Side-chain replacements in a minibinder against Rhizobium etli acylphosphatase

A site built largely from glycine-rich loops offers a binder few side chains to grip. Much of this one is exposed backbone, flanked by a helix bearing both charged and nonpolar residues, so a partner has to accommodate polar groups and hydrophobic patches at close quarters. The target was acylphosphatase from Rhizobium etli, and the binder was a helical protein of 93 residues. All structures and effects described here were computed, and none was measured by experiment.

Target sequence: MSDHNEAVRVRISGRVQGVGFRMWTRDEALRLGVTGWVRNEADGSVSALIAGADSAISAMIERLRRGPAGASVSGVETEVAQLENMPRDFRITG

Starting binder sequence: SDYYYDLYNYYGDYFFYFYYYYEEKGELESKFSPEDVAAMERLFEKKRDGLDPREMSDEELEAFLRELVELLDRALKSLGFDSPEAFAAFARQ

Structure prediction before any mutation:
């Protein structure tokens, strides 16, 4: 049952850099079966692209709202992303 | 400065990832001395609850980094890892 499903771009605000957020995100993405990428932004936020089945994306967003124990997430903004090529892995890109 | 901010994020990332790995397994007390566990917990709380690194002076960042790097290096060496990167590669398996 293969789906070329959803992709969502996510912006995570708070005390989210320097607390292992991107590594934790990669591990969670692998566990939940989502693909995409995560990176730090110059303004202190973390950005991600997450792709996969609707239920996996929803679970991933719920995890991101909490973050790892050392993070303090103040906000999670999402928007639907349109991709020509769905990613096949999950990478830390920056 | 951007230099100390980048170092703060780099070493912070590895420290927290290391800490999560063992804390989630319930292995901190079995792998490390009580003194080192207490130091890890103090650094975890400072980083989580402390001043925003963008509001810290370079001197404050350097002092925090020295303490963090010394503890992380000691802990990783006690487990047989030569670097934070070696640990991260191990943990991904």
């Amino acid at each position: 049952m293969s789906d070329h499903n959803e992709a969502v771009r996510v912006r995570i605000s708070g005390r989210v850099q320097g607390v292992g957020f991107r590594m934790w995100t990669r591990d969670e993405a692998l566990r939940l079966g989502v693909t995409g990428w995560v990176r730090n932004e110059a303004d202190g936020s973390v950005s991600a692209l997450i792709a996969g089945a609707d239920s996996a994306i929803s679970a991933m967003i719920e995890r991101l709202r909490r973050g790892p124990a050392g993070a303090s997430v103040s906000g999670v903004e999402t928007e639907v992303a349109q991709l020509e090529n769905m990613p096949r892995d999950f990478r830390i890109t920056g | 400065s951007d230099y100390y901010y980048d170092l703060y994020n780099y070493y912070g990332d590895y420290f927290f990832y290391f800490y999560y790995y063992y804390e989630e397994k319930g292995e901190l007390e079995s792998k490390f001395s009580p003194e080192d566990v207490a130091a890890m917990e103090r650094l975890f709380e400072k980083k989580r609850d402390g001043l925003d690194p963008r509001e810290m002076s370079d001197e404050e960042l350097e002092a925090f980094l020295r303490e963090l790097v010394e503890l992380l290096d000691r802990a990783l060496k006690s487990l047989g890892f030569d670097s934070p990167e070696a640990f991260a590669a191990f943990a991904r398996q």

Each candidate carried one replacement in the binder and was compared with the working design, the best obtained up to that point.

Applied to the starting design, arginine 48 to proline was predicted to disfavor binding. Arg48, in the binder's third helix, had only grazed the target's Arg15 and Gly70, and proline kept just the marginal contact with Arg15. Elsewhere, binder Asn9 lost its hydrogen bond to target Gln17 and its packing against Gly18, and binder Tyr20 lost its bond to the target's Val19 backbone. Proline lacks an amide hydrogen and may have distorted the helix enough to shift these distant contacts.

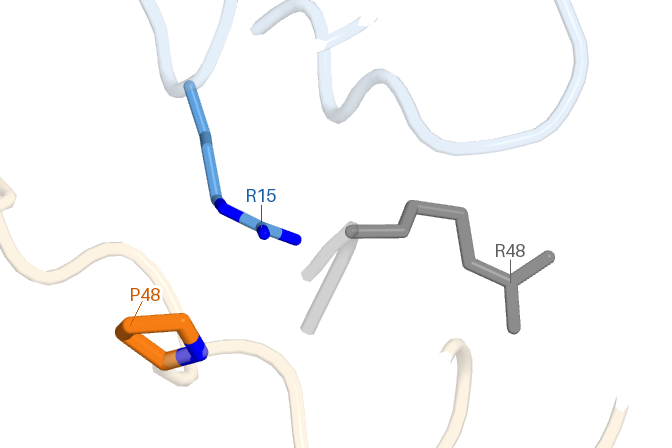
Arginine 48 to proline near target Arg15, with the old binder laid onto the new pose; the old side chain is gray, the new one orange and target residues blue. These views use one predicted model apiece and draw its polar contacts as dashes; the discussion ignores those that don't recur across predictions.

Arginine 54 to asparagine was unfavorable for predicted binding. From a binder loop, Arg54 had hydrogen-bonded to the backbone of target Asp43 and rested against Gly44. Asparagine, probably too short to reach, made no lasting contact, and binder Asn9 also lost its bond to the target's Gly18 backbone.

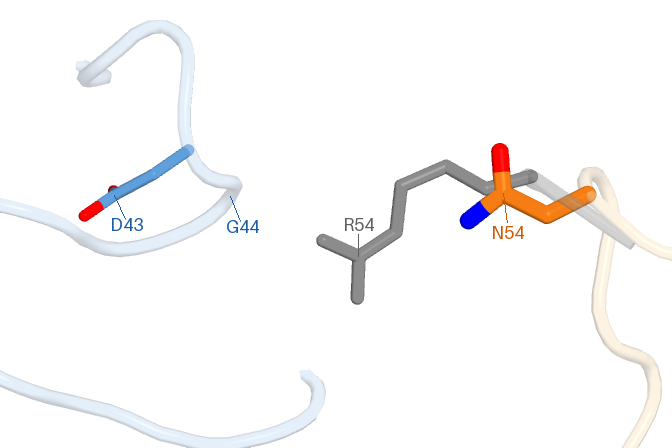
Arginine 54 to asparagine, with target Asp43 and Gly44.

Arginine 48 to lysine was likely, relative to the working design, to be neutral for binding. The faint contacts of arginine gave way to a hydrogen bond from the residue's backbone to target Arg15. Lysine preserves the positive charge and suits a helix, which may explain why it was tolerated where proline was not. It was not adopted.

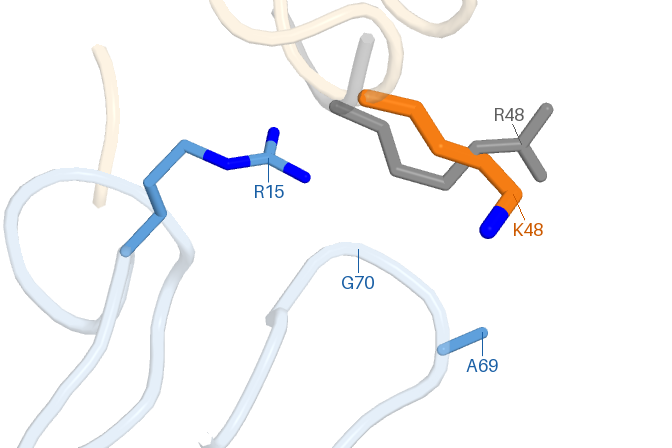
Arginine 48 to lysine, with target Arg15, Ala69 and Gly70.

Phenylalanine 16 to lysine strongly disfavored binding in the model. Phe16, in the binder's first helix, had lain against target Val19 and Gly70, whereas the lysine candidate could not be placed reliably on the target. A flexible, charged side chain was presumably a poor substitute for a flat ring on this nonpolar patch.

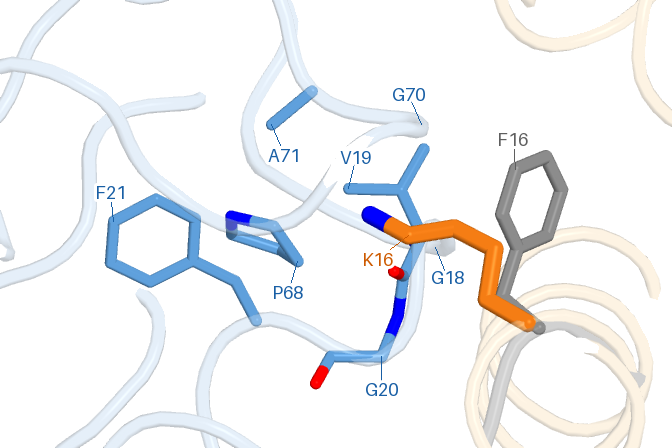
Phenylalanine 16 to lysine, laid onto the earlier design's pose, with target Gly18 to Phe21 and Pro68 to Ala71.

Phenylalanine 16 to isoleucine was computed to be highly unfavorable for binding. Again no dependable binding arrangement emerged. Hydrophobicity alone therefore seemed insufficient, and spanning target Val19 and Gly70 may require the reach and flat face of the ring.

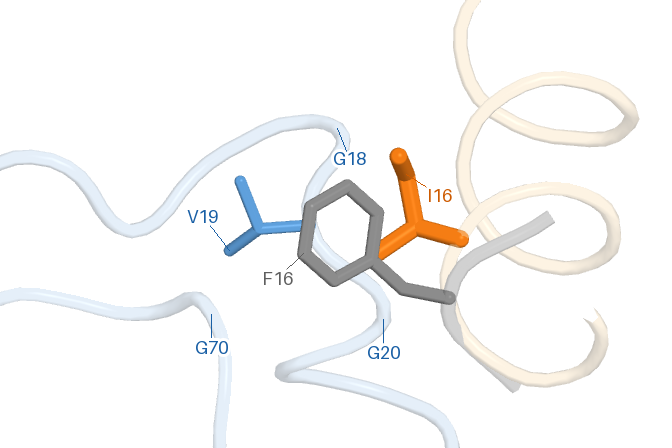
Phenylalanine 16 to isoleucine, with target Gly18, Val19, Gly20 and Gly70.

Tyrosine 17 to asparagine was expected to be severely detrimental to binding. Binder Tyr17 had covered Met23 and Asp27 on the target helix and hydrogen-bonded to Asp27. Asparagine retained only the Met23 contact, apparently being too short to carry a polar group to the carboxylate.

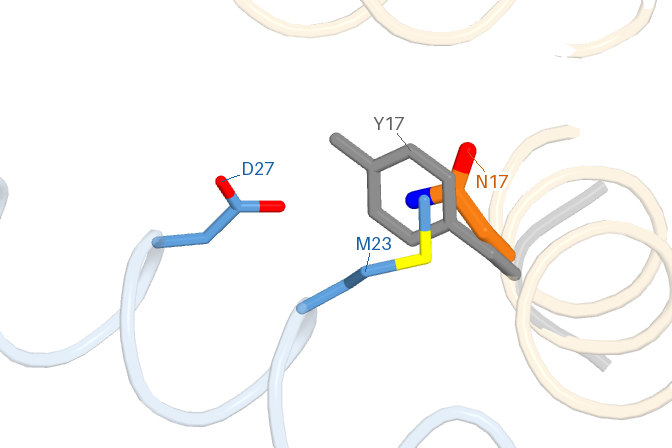
Tyrosine 17 to asparagine, with target Met23 and Asp27.

Applied to the working design, aspartate 13 to asparagine was predicted to disfavor binding heavily. Binder Asp13 had sat against the target's glycine-rich loop, hydrogen-bonding to the backbone of Gly18, Val19 and Gly20 and forming a salt bridge with Arg22. With asparagine, the binder's position became uncertain. Because the two side chains are nearly the same size, the result pointed to the charge: successive backbone amides beside an arginine make a natural site for an anion.

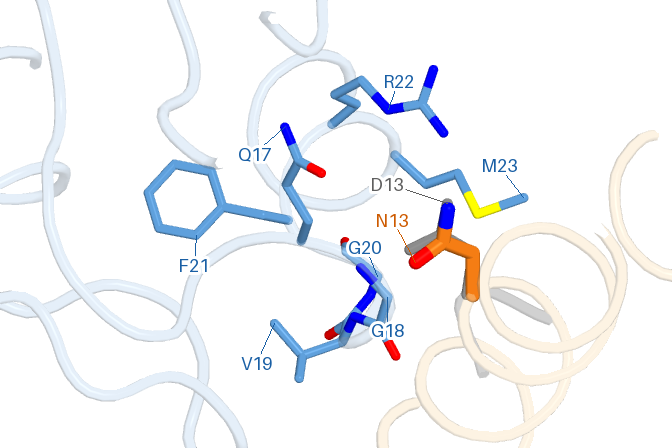
Aspartate 13 to asparagine, laid onto the earlier design's pose, with target Gln17 through Met23.

Asparagine 9 to aspartate was very unfavorable for modelled binding. Binder Asn9 had nestled against target Gln17 and Gly18, hydrogen-bonding to both. Aspartate kept the Gly18 backbone bond and gained a salt bridge with Arg22 and a hydrogen bond to Asn40, but gave up the Gln17 bond and the packing. The new contacts evidently did not compensate, perhaps because a second carboxylate one turn from binder Asp13 competed for the same cationic site.

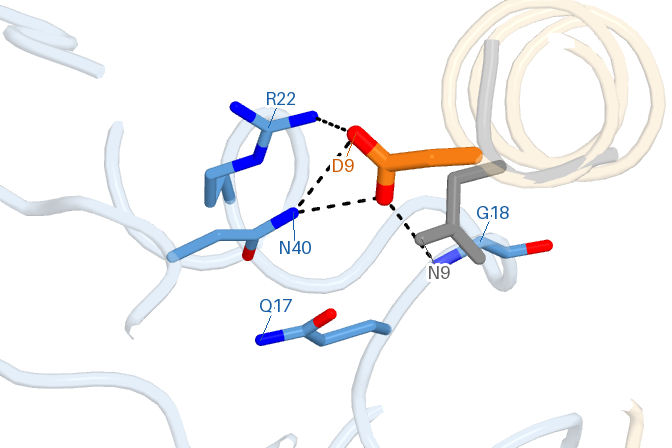
Asparagine 9 to aspartate, with target Gln17, Gly18, Arg22 and Asn40.

Arginine 54 to valine was likely to be detrimental to binding. The contacts with target Asp43 and Gly44 disappeared and nothing replaced them. As with asparagine, a short, uncharged side chain seemed unable to engage this acidic loop.

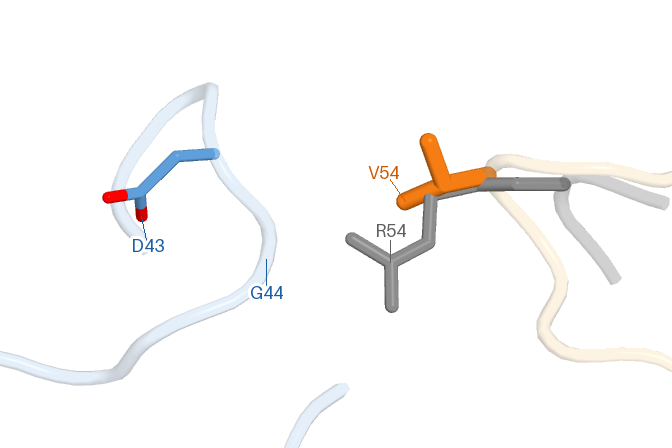
Arginine 54 to valine, with target Asp43 and Gly44.

Alanine 75 to valine favored binding in the prediction. Neither residue, in the binder's fourth helix, made persistent contact with the target, so the contacts did not explain the gain. Better packing within the binder was one possibility. This candidate became the working design.

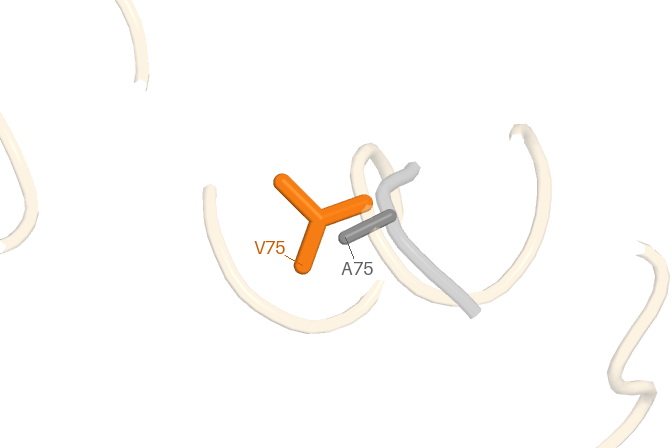
Alanine 75 to valine, with no target residue close enough to be drawn.

Glycine 50 to asparagine was computed to be unfavorable for binding. The backbone of binder Gly50 had hydrogen-bonded to target Arg15, which asparagine merely brushed. Glycine may have allowed this loop a conformation that presented its backbone to the arginine.

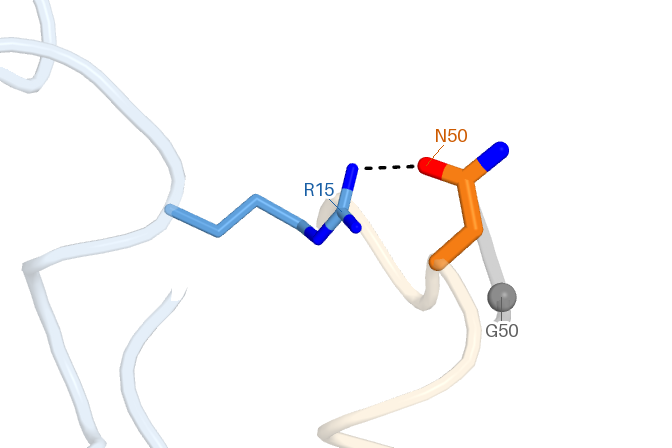
Glycine 50 to asparagine, with target Arg15.

Glycine 12 to asparagine was expected to be markedly detrimental to binding. Gly12, in the binder's first helix, had lightly touched target Gly18, Val19 and Gly20. Asparagine pressed against Gly18, while binder Asn9 lost its Gln17 bond and Gly18 packing, and binder Gly50 lost its bond to Arg15. The added side chain probably acted as a wedge between helix and target loop.

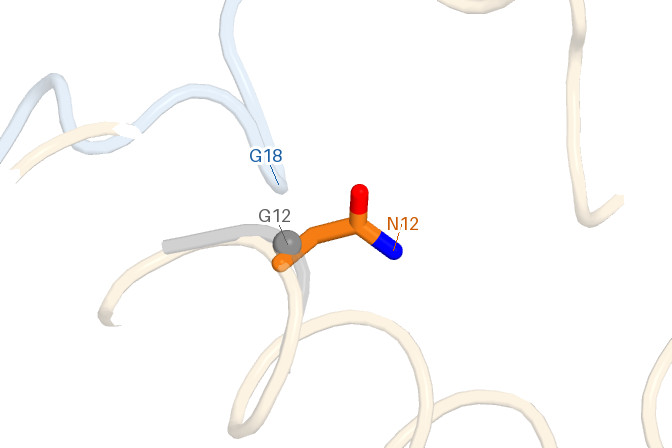
Glycine 12 to asparagine, with target Gly18.

Applied to the working design, alanine 88 to tyrosine was predicted to favor binding. Ala88, in the binder's fifth helix, had made no consistent contact, whereas tyrosine reached target Met23. Covering more of this nonpolar side chain plausibly outweighed the accompanying loss of packing between binder Tyr20 and target Gly70. Tyr88 was carried forward with Val75.

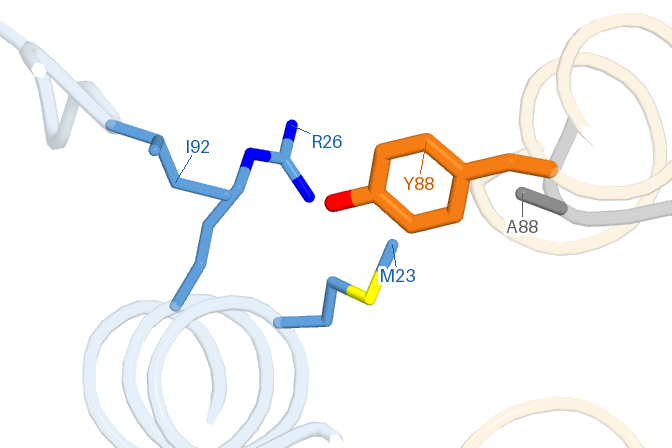
Alanine 88 to tyrosine, with target Met23, Arg26 and Ile92.

Glycine 12 to tyrosine was highly unfavorable for modelled binding. The ring met target Gly18, but hydrogen bonds were lost from binder Asn9 to the Gly18 backbone, from binder Tyr20 to the Gly70 backbone and from binder Gly50 to Arg15. Together with the asparagine result, this suggested that the position had little room for a side chain.

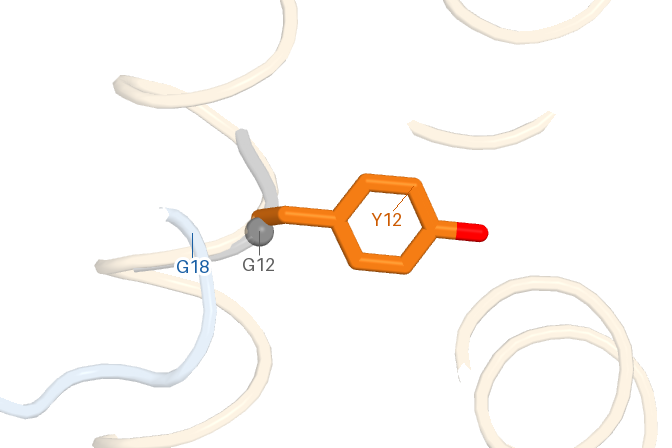
Glycine 12 to tyrosine, with target Gly18.

Arginine 54 to tyrosine was likely to be strongly detrimental to binding. In the working design, Arg54 now hydrogen-bonded to the backbone of target Ala42 and lay against Asp43. Tyrosine instead bonded to target Gln17 and touched Gly44. Reaching the target was thus not enough; all the substitutes tested here lacked arginine's positive charge and flexible length, which may suit the surroundings of Asp43.

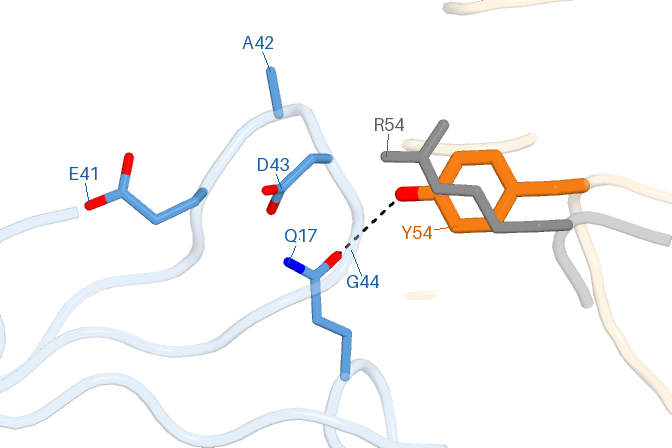
Arginine 54 to tyrosine, with target Gln17 and Glu41 through Gly44.

Aspartate 13 to serine greatly disfavored binding in the model. Aspartate had held the target's Gly18 to Gly20 backbone, paired with Arg22 and by now also touched Met23, but serine yielded no credible placement of the binder. A hydroxyl, like the amide before it, apparently could not stand in for the carboxylate.

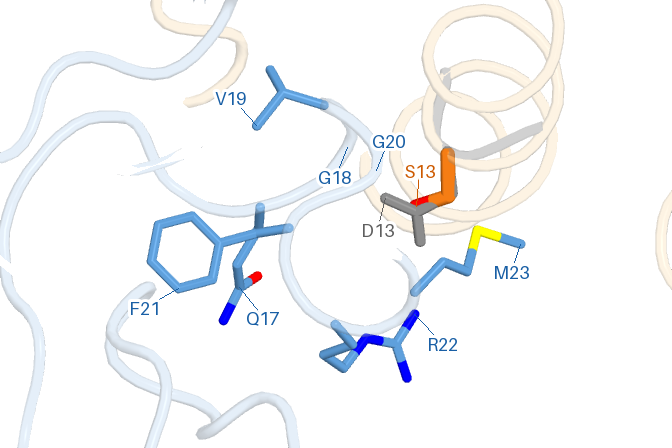
Aspartate 13 to serine, laid onto the earlier design's pose, with target Gln17 through Met23.

The best design overall combined alanine 75 to valine with alanine 88 to tyrosine. It was predicted to bind better than the starting design, and its interface was modelled with confidence.

Final binder sequence: SDYYYDLYNYYGDYFFYFYYYYEEKGELESKFSPEDVAAMERLFEKKRDGLDPREMSDEELEAFLRELVELLDRVLKSLGFDSPEAFYAFARQ

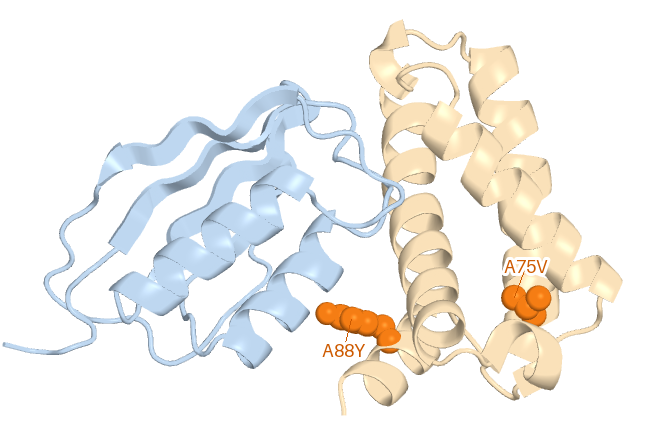
The final complex, with the target pale blue, the binder pale orange and the side chains that differ from the start shown as orange spheres.

The predictions favored a binder whose first helix lay tightly against the target's glycine-rich loop. That arrangement called for a carboxylate at binder position 13, facing the Gly18 to Gly20 backbone and Arg22, with glycine at 12 and a neutral amide at 9 beside target Gln17. Aromatic side chains were preferred around it: Phe16 on target Val19 and Gly70, Tyr17 on Met23 and Asp27, and Tyr88 also on Met23. At the periphery, the models favored binder Gly50 beside target Arg15 and binder Arg54 beside Asp43. Position 48 accepted arginine or lysine, and valine was preferred to alanine at 75, away from the interface. They argued against neutralizing Asp13, adding a negative charge at 9, introducing bulk at 12, trading the rings at 16 and 17 for nonaromatic side chains, replacing Gly50 or Arg54, and placing proline at 48.